The target is methylated-DNA--protein-cysteine methyltransferase from Betaproteobacteria.

Target sequence: MPRPDQYPEYQAVIATPVGPIGLAADGDVLVRLDFLPESLPLRPTQSAILREVERQLHAWFADPDVVFDIPWRADGSPHQQRVWQAIYAIGVGKTRTYAEIAHEVGSVARAVGGACGMNPIPIIIPCHRVVAANGLGGFNANRNGRDWLPIKRWLLTHEMQDLFAGESRGA

Starting nanobody, numbered sequentially along the chain: QLQLVESGGGLVQAGGSMRLSCAASRNLRGAQLGWHRQAPGKQRELVAKIIMWFPDYADSVKGRFTISRDNTKNTVYLQMNSLKVEDTAVYYCAAAWGTTKKIYWGQGTQVTVSS

This is the structural model for those sequences.
Amino acid sequence: MPRPDQYPEYQAVIATPVGPIGLAADGDVLVRLDFLPESLPLRPTQSAILREVERQLHAWFADPDVVFDIPWRADGSPHQQRVWQAIYAIGVGKTRTYAEIAHEVGSVARAVGGACGMNPIPIIIPCHRVVAANGLGGFNANRNGRDWLPIKRWLLTHEMQDLFAGESRGA
Amino acid sequence: QLQLVESGGGLVQAGGSMRLSCAASRNLRGAQLGWHRQAPGKQRELVAKIIMWFPDYADSVKGRFTISRDNTKNTVYLQMNSLKVEDTAVYYCAAAWGTTKKIYWGQGTQVTVSS
Repeated sequence: MPRPDQYPEYQAVIATPVGPIGLAADGDVLVRLDFLPESLPLRPTQSAILREVERQLHAWFADPDVVFDIPWRADGSPHQQRVWQAIYAIGVGKTRTYAEIAHEVGSVARAVGGACGMNPIPIIIPCHRVVAANGLGGFNANRNGRDWLPIKRWLLTHEMQDLFAGESRGA
Repeated sequence: QLQLVESGGGLVQAGGSMRLSCAASRNLRGAQLGWHRQAPGKQRELVAKIIMWFPDYADSVKGRFTISRDNTKNTVYLQMNSLKVEDTAVYYCAAAWGTTKKIYWGQGTQVTVSS
């Protein structure tokens, strides 16, 4: 049987602080956001939905307090949907552990990690905010030839807003 | 209210090592943590910070100092190796939360590095 793991070809590839991001929509609904290798050429947005996604992503990269208002659909199993819904509720600058999510949705940490790795629209569904008790964690640490951990670190640091920035390092 | 208490300072020979500890009176979960120092006649300066699990260091201490945290003990540490006379200062522990955007400071502990 065909699995829904056949991802659409990226309709846009945009430049961001974490490298190229591939985007795909189904009609007027975002369905794919992927981190891509630096070697891939950019591809301008060609549809109203993806131009708006690009605008909101750039706004969010400039200010992590920007709230996304993008129609999206993330297809998956009932378990994946429960996990992604719990992740979607994690506020900017906050984190939860895999075990905490697992307890909330009636699952186990390993299965939550698997669902995080299958997230079709990271950033929008903020799986970077799900961490291990004593570190970043890293289920599916490689995405499309990209090491996910540096991206996850960047996204988390972006959201935490360095509270010591005014206390610098001397002259 | 939050209290931060530094310990572990004292006199040490150049080239030596010393570990500072900072005990918090309450849970450090979600805090950004830092060590600062103030040498005589100088402004207080950031030495090391840790935001979540991501340490960052002043250039003058990179490779010699390591910040770490133990949330189960509500404690932050600064391991100082290959100490130099210019590391002599009062060292302050700091904690900050995004909810208040306020930096809480300890009282400091003296580190003196003799040649």

Every structure and outcome here comes from predicted complexes, and none was measured.

## Design 1: G34N

We begin in the binder's CDR1 with G34N, which scored level with the starting design and was not kept. Glycine had only grazed target Phe164, and asparagine packed against it. However, binder His36 lost its hold on the same ring, so one contact may simply have replaced another.

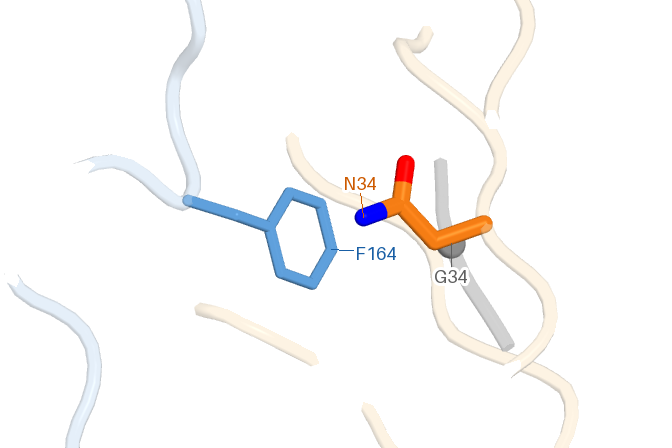
G34N beside target Phe164, with the old side chain in gray, the new one in orange and the target in blue. Each close-up shows one of several predicted models, with close polar atoms joined by dashes; some don't hold up in repeat predictions, and the text doesn't count them.

## Design 2: I51Y

I51Y, in CDR2, scored below the start. Isoleucine had rested against target Met160 and Asp162. The tyrosine variant could not be placed reliably, so we have no new contacts to explain the loss.

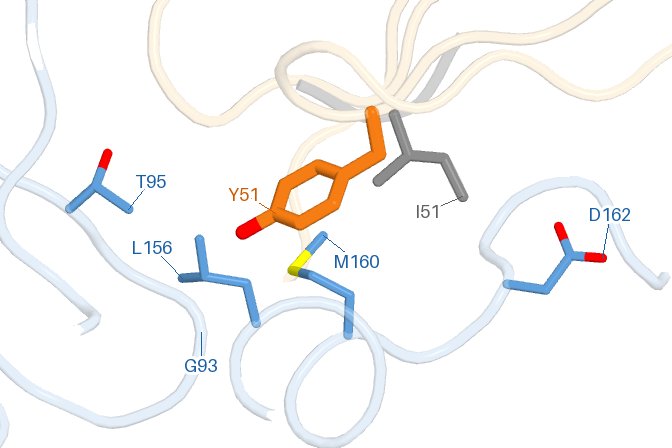
I51Y with target Leu156, Met160 and Asp162.

## Design 3: M52L+W53F

The CDR2 pair M52L+W53F gave a large predicted gain and became the current lead. Binder Met52 had touched target Leu156 and Met160, whereas leucine touched Leu156 and Thr95. Binder Phe53 kept tryptophan's packing on target Val131 and Asn134 through Leu136, added Ala133, and gave up a hydrogen bond to the Asn134 backbone. Perhaps more compact hydrophobic groups fitted better, but we cannot credit either mutation alone.

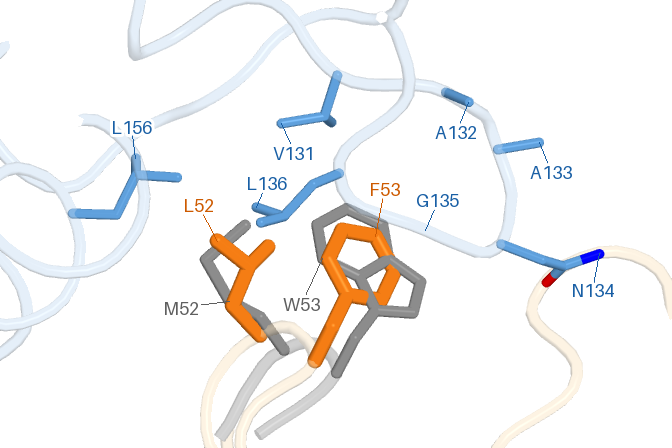
M52L+W53F with target Val131 through Leu136, and Leu156.

## Design 4: G98R

In CDR3, G98R was predicted to stabilize the complex and was carried forward. Glycine had scarcely reached target Leu163. Arginine formed a salt bridge with target Asp65, hydrogen-bonded to the Glu159 backbone, and lay against Val92, Met160 and Gln161. Its length and positive tip probably let it use an acidic site beyond glycine's reach.

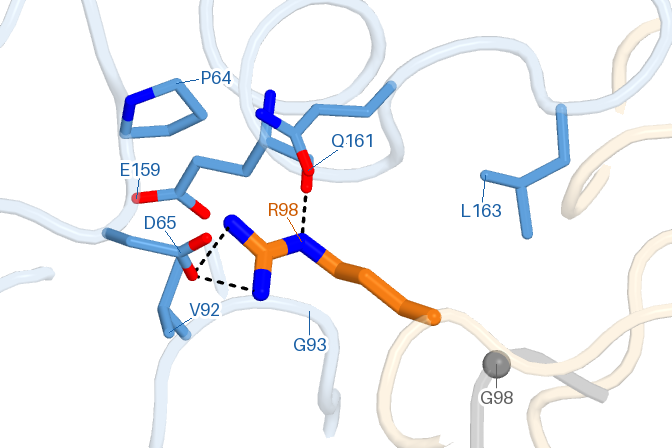
G98R with target Asp65, Val92, Glu159 and Gln161.

## Design 5: G30D

Back in CDR1, G30D came out ahead in the prediction and became the current lead. Where glycine had made no lasting contact, aspartate packed against target Lys94 and hydrogen-bonded with Thr95, including its backbone. A negative group plausibly suited this loop, where target Lys94 and Arg96 supplied positive charge.

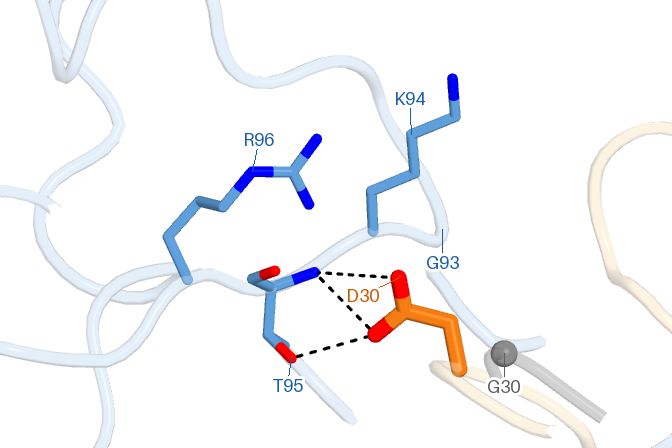
G30D beside target Gly93 through Arg96.

## Design 6: A58K

A58K, in CDR2, left the prediction essentially unchanged and was set aside. Alanine had brushed target Arg169, and lysine found no steady partner. Notice that the salt bridge from binder Arg44 to target Glu167 disappeared at no evident cost.

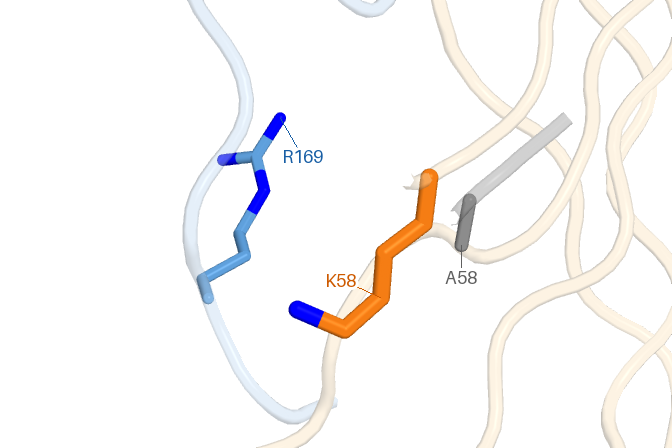
A58K with target Arg169.

## Design 7: R29F+Q32E

R29F+Q32E, both in CDR1, scored far below the current lead. Binder Arg29 had formed a salt bridge with target Glu100 and a hydrogen bond to the Thr95 backbone; phenylalanine offered only packing, on Thr95, Thr97 and Val131. Binder Glu32 lost glutamine's contacts with target Met160 and put a negative charge near Asp162. Lost attraction and new repulsion may both have contributed.

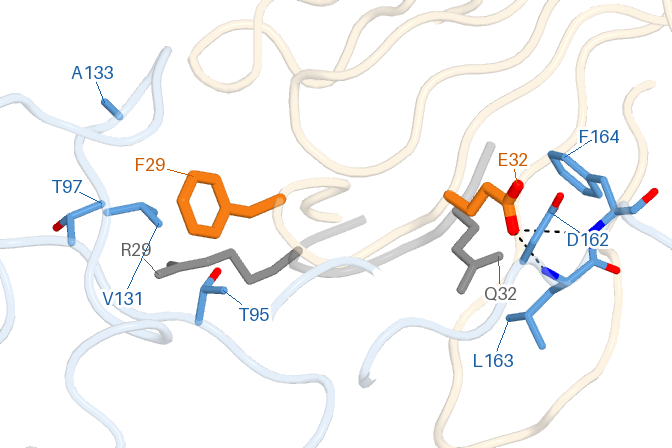
R29F+Q32E with target Thr95, Thr97, Val131 and Asp162 through Phe164.

## Design 8: L33F+F53D

Spanning CDR1 and CDR2, L33F+F53D brought a predicted loss. Binder position 33 only skimmed target Phe164 with either side chain. At binder position 53, aspartate gave up the ring's packing along the target loop from Val131 to Leu136, leaving a faint touch on Leu136. That seems the likelier cause, though the mutations were not separated.

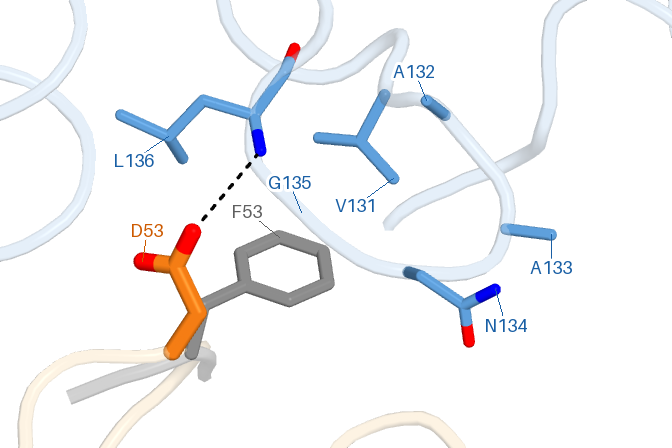
F53D with target Val131 through Leu136.

## Design 9: I103V

I103V, in CDR3, made no clear predicted difference, and isoleucine stayed. The shorter valine largely withdrew from target Phe164. Other binder residues also bordered that ring, which may explain the tolerance.

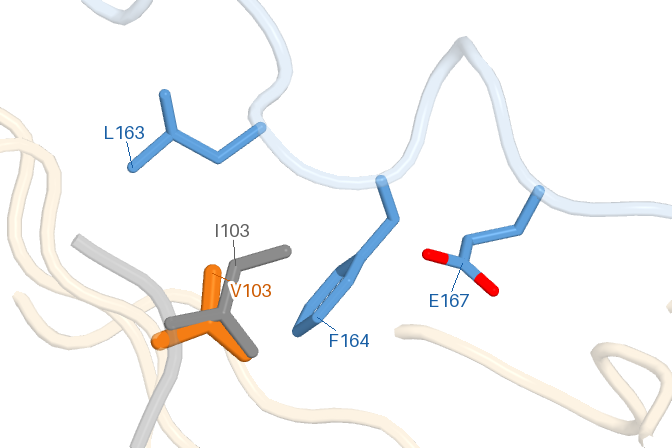
I103V with target Leu163, Phe164 and Glu167.

## Design 10: T99V

T99V, also in CDR3, tied with the current lead and was not adopted. Both threonine and valine made only glancing contact with target Val92 and Lys94, so exchanging a hydroxyl for a methyl presumably had little to act on.

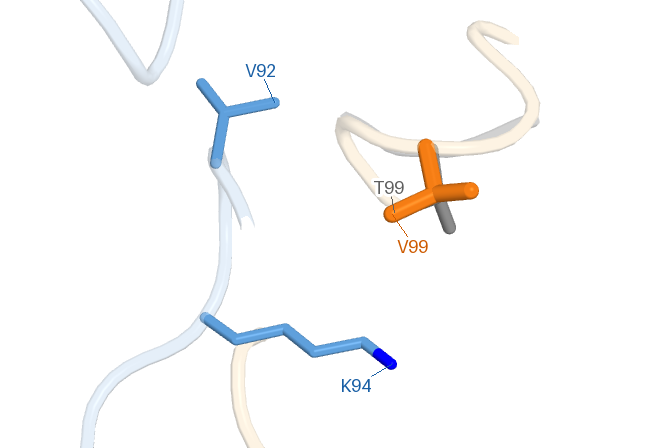
T99V with target Val92 and Lys94.

## Design 11: R29Y

The CDR1 mutation R29Y was predicted to destabilize the complex. Tyrosine preserved the hydrogen bond to the target's Thr95 backbone and removed a positive charge near Arg96, but it lost the salt bridge to Glu100. Since this mutation came alone, it gives us better grounds to infer that the salt bridge mattered.

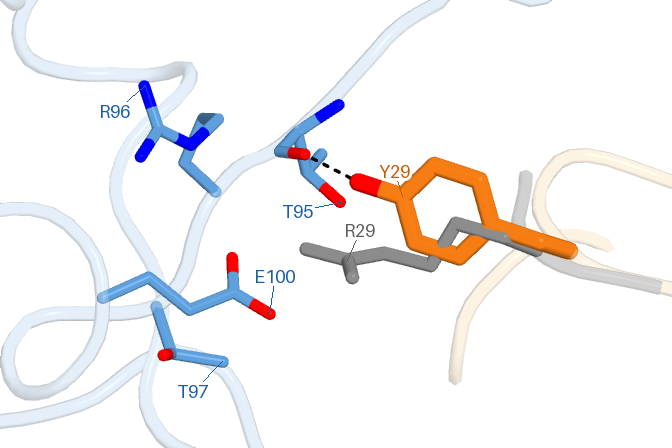
R29Y with target Thr95, Arg96, Thr97 and Glu100.

## Design 12: K101R

With K101R in CDR3, the prediction held steady, so lysine remained. Both side chains formed a salt bridge with target Asp65. Arginine added a hydrogen bond to target Gln161, but the positive charge alone was apparently enough.

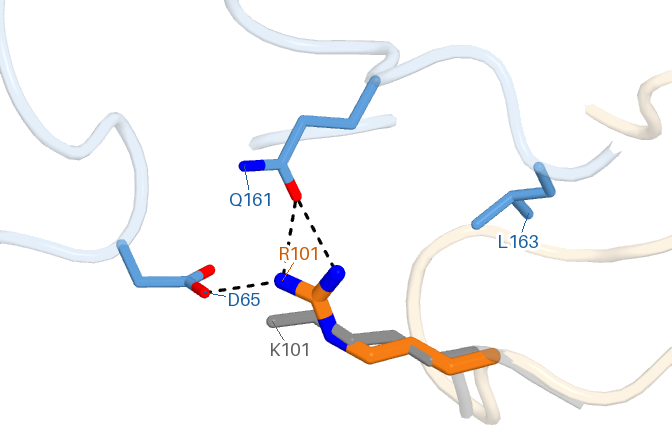
K101R with target Asp65, Gln161 and Leu163.

## Design 13: D30E

D30E, in CDR1, scored on a par with the current lead and was not kept. Glutamate still leaned on target Lys94 but lost aspartate's hydrogen bonds to Thr95. This suggests that the negative charge mattered more than those particular bonds.

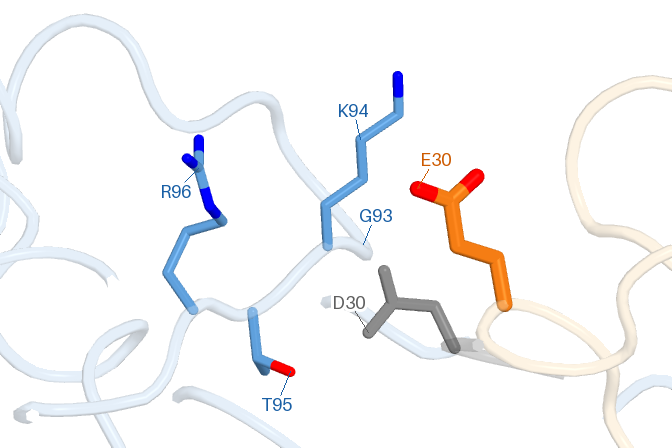
D30E beside target Gly93 through Arg96.

## Design 14: F54W+A58Y

The CDR2 pair F54W+A58Y came out even in the prediction, and neither mutation was retained. Binder Trp54 covered target Leu136 and Arg153, as phenylalanine had. Binder Tyr58 reached further than alanine, packing on target Arg169 and Gly170 and bonding to the Ala171 backbone. Meanwhile, binder Arg44, Glu45 and Leu46 lost contacts with that same tail, possibly cancelling any benefit.

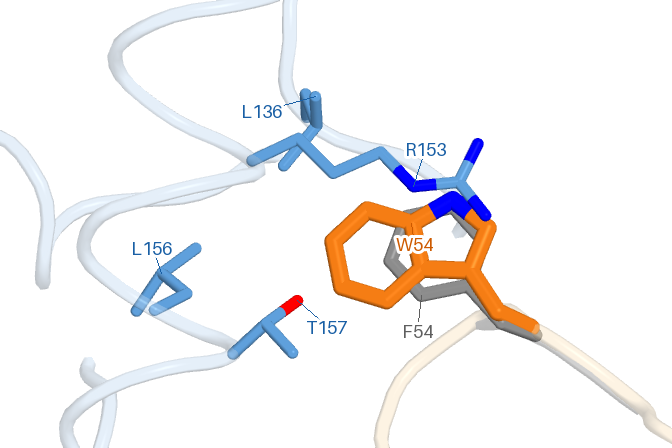
F54W with target Leu136, Arg153, Leu156 and Thr157.

## Design 15: D30L

D30L, in CDR1, came out behind in the prediction. Like glutamate, leucine kept the packing on target Lys94 and lost the hydrogen bonds to Thr95. Unlike glutamate, it was uncharged and nonpolar, which supports the inference that this site favored an acid.

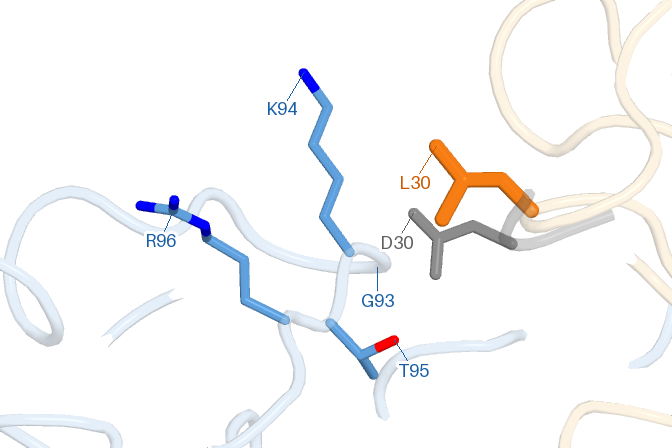
D30L beside target Gly93 through Arg96.

## Design 16: L52F+D56G

In CDR2, L52F+D56G scored below the current lead. There, binder Leu52 had packed on target Leu156 and Met160; phenylalanine kept both and added Thr95. Replacing binder Asp56 with glycine removed a salt bridge to target Arg169. That loss is a plausible cause, although the bulkier ring may also have played a part.

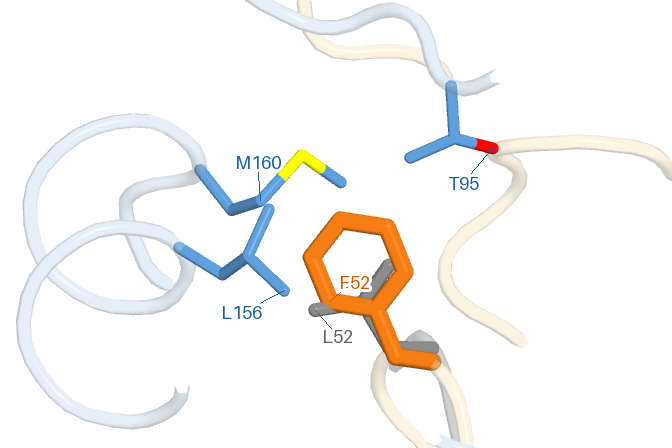
L52F with target Thr95, Leu156 and Met160.

## Design 17: L52W+D56Q

At the same positions, L52W+D56Q produced a large predicted loss. Tryptophan extended leucine's footprint to target Gly93 through Thr95 and bonded to the Leu156 backbone, while binder Arg29 lost its hydrogen bond to target Thr95. Binder Gln56 gave up the salt bridge to target Arg169 and found no replacement. Crowding and lost charge pairing could both have hurt, and we cannot separate them.

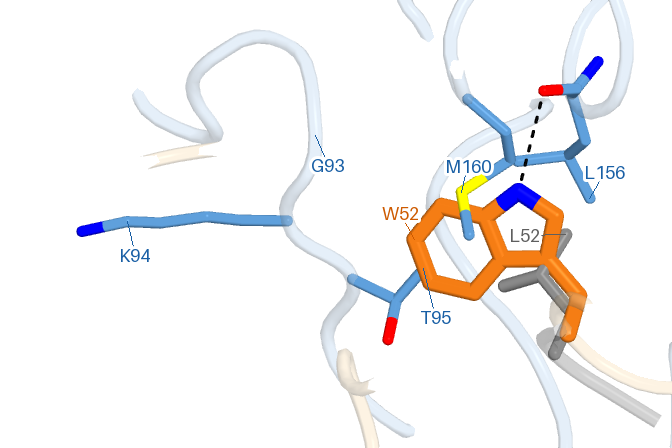
L52W with target Gly93 through Thr95, Leu156 and Met160.

## What the predictions favor

The best overall was design 5, which carried G30D+M52L+W53F+G98R and scored far above the start, with a confidently predicted interface.

Its sequence: QLQLVESGGGLVQAGGSMRLSCAASRNLRDAQLGWHRQAPGKQRELVAKIILFFPDYADSVKGRFTISRDNTKNTVYLQMNSLKVEDTAVYYCAAAWRTTKKIYWGQGTQVTVSS

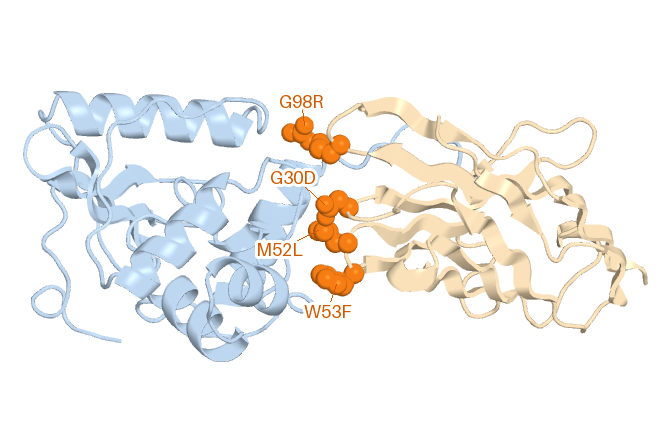
The whole final complex, with the target in pale blue, the binder in pale orange and side chains that differ from the start as orange spheres.

So what does this target want? First, the predictions favor matched charges: binder Arg29 facing target Glu100, an acid at binder position 30 beside target Lys94, and binder Arg98 reaching target Asp65, joined by lysine or arginine at binder position 101. Binder Asp56, opposite target Arg169, probably belongs here too, though it was never changed alone.

Second, they favor moderately sized hydrophobic side chains in CDR2. That means binder Ile51 and Leu52 against the target helix bearing Leu156 and Met160, and binder Phe53 on the target loop from Val131 to Leu136. Binder position 54 accepts phenylalanine or tryptophan. In CDR1, neutral Gln32 appears to suit the target backbone at Met160 and Leu163.

The predictions argue against aromatics at binder position 29, leucine at 30 and tyrosine at 51. Less certainly, because those mutations came in pairs, they disfavor acids at 32 or 53 and large rings at 52. The changes tried at 34, 58, 99 and 103 made little predicted difference, so an added contact is not in itself a reason to expect tighter binding.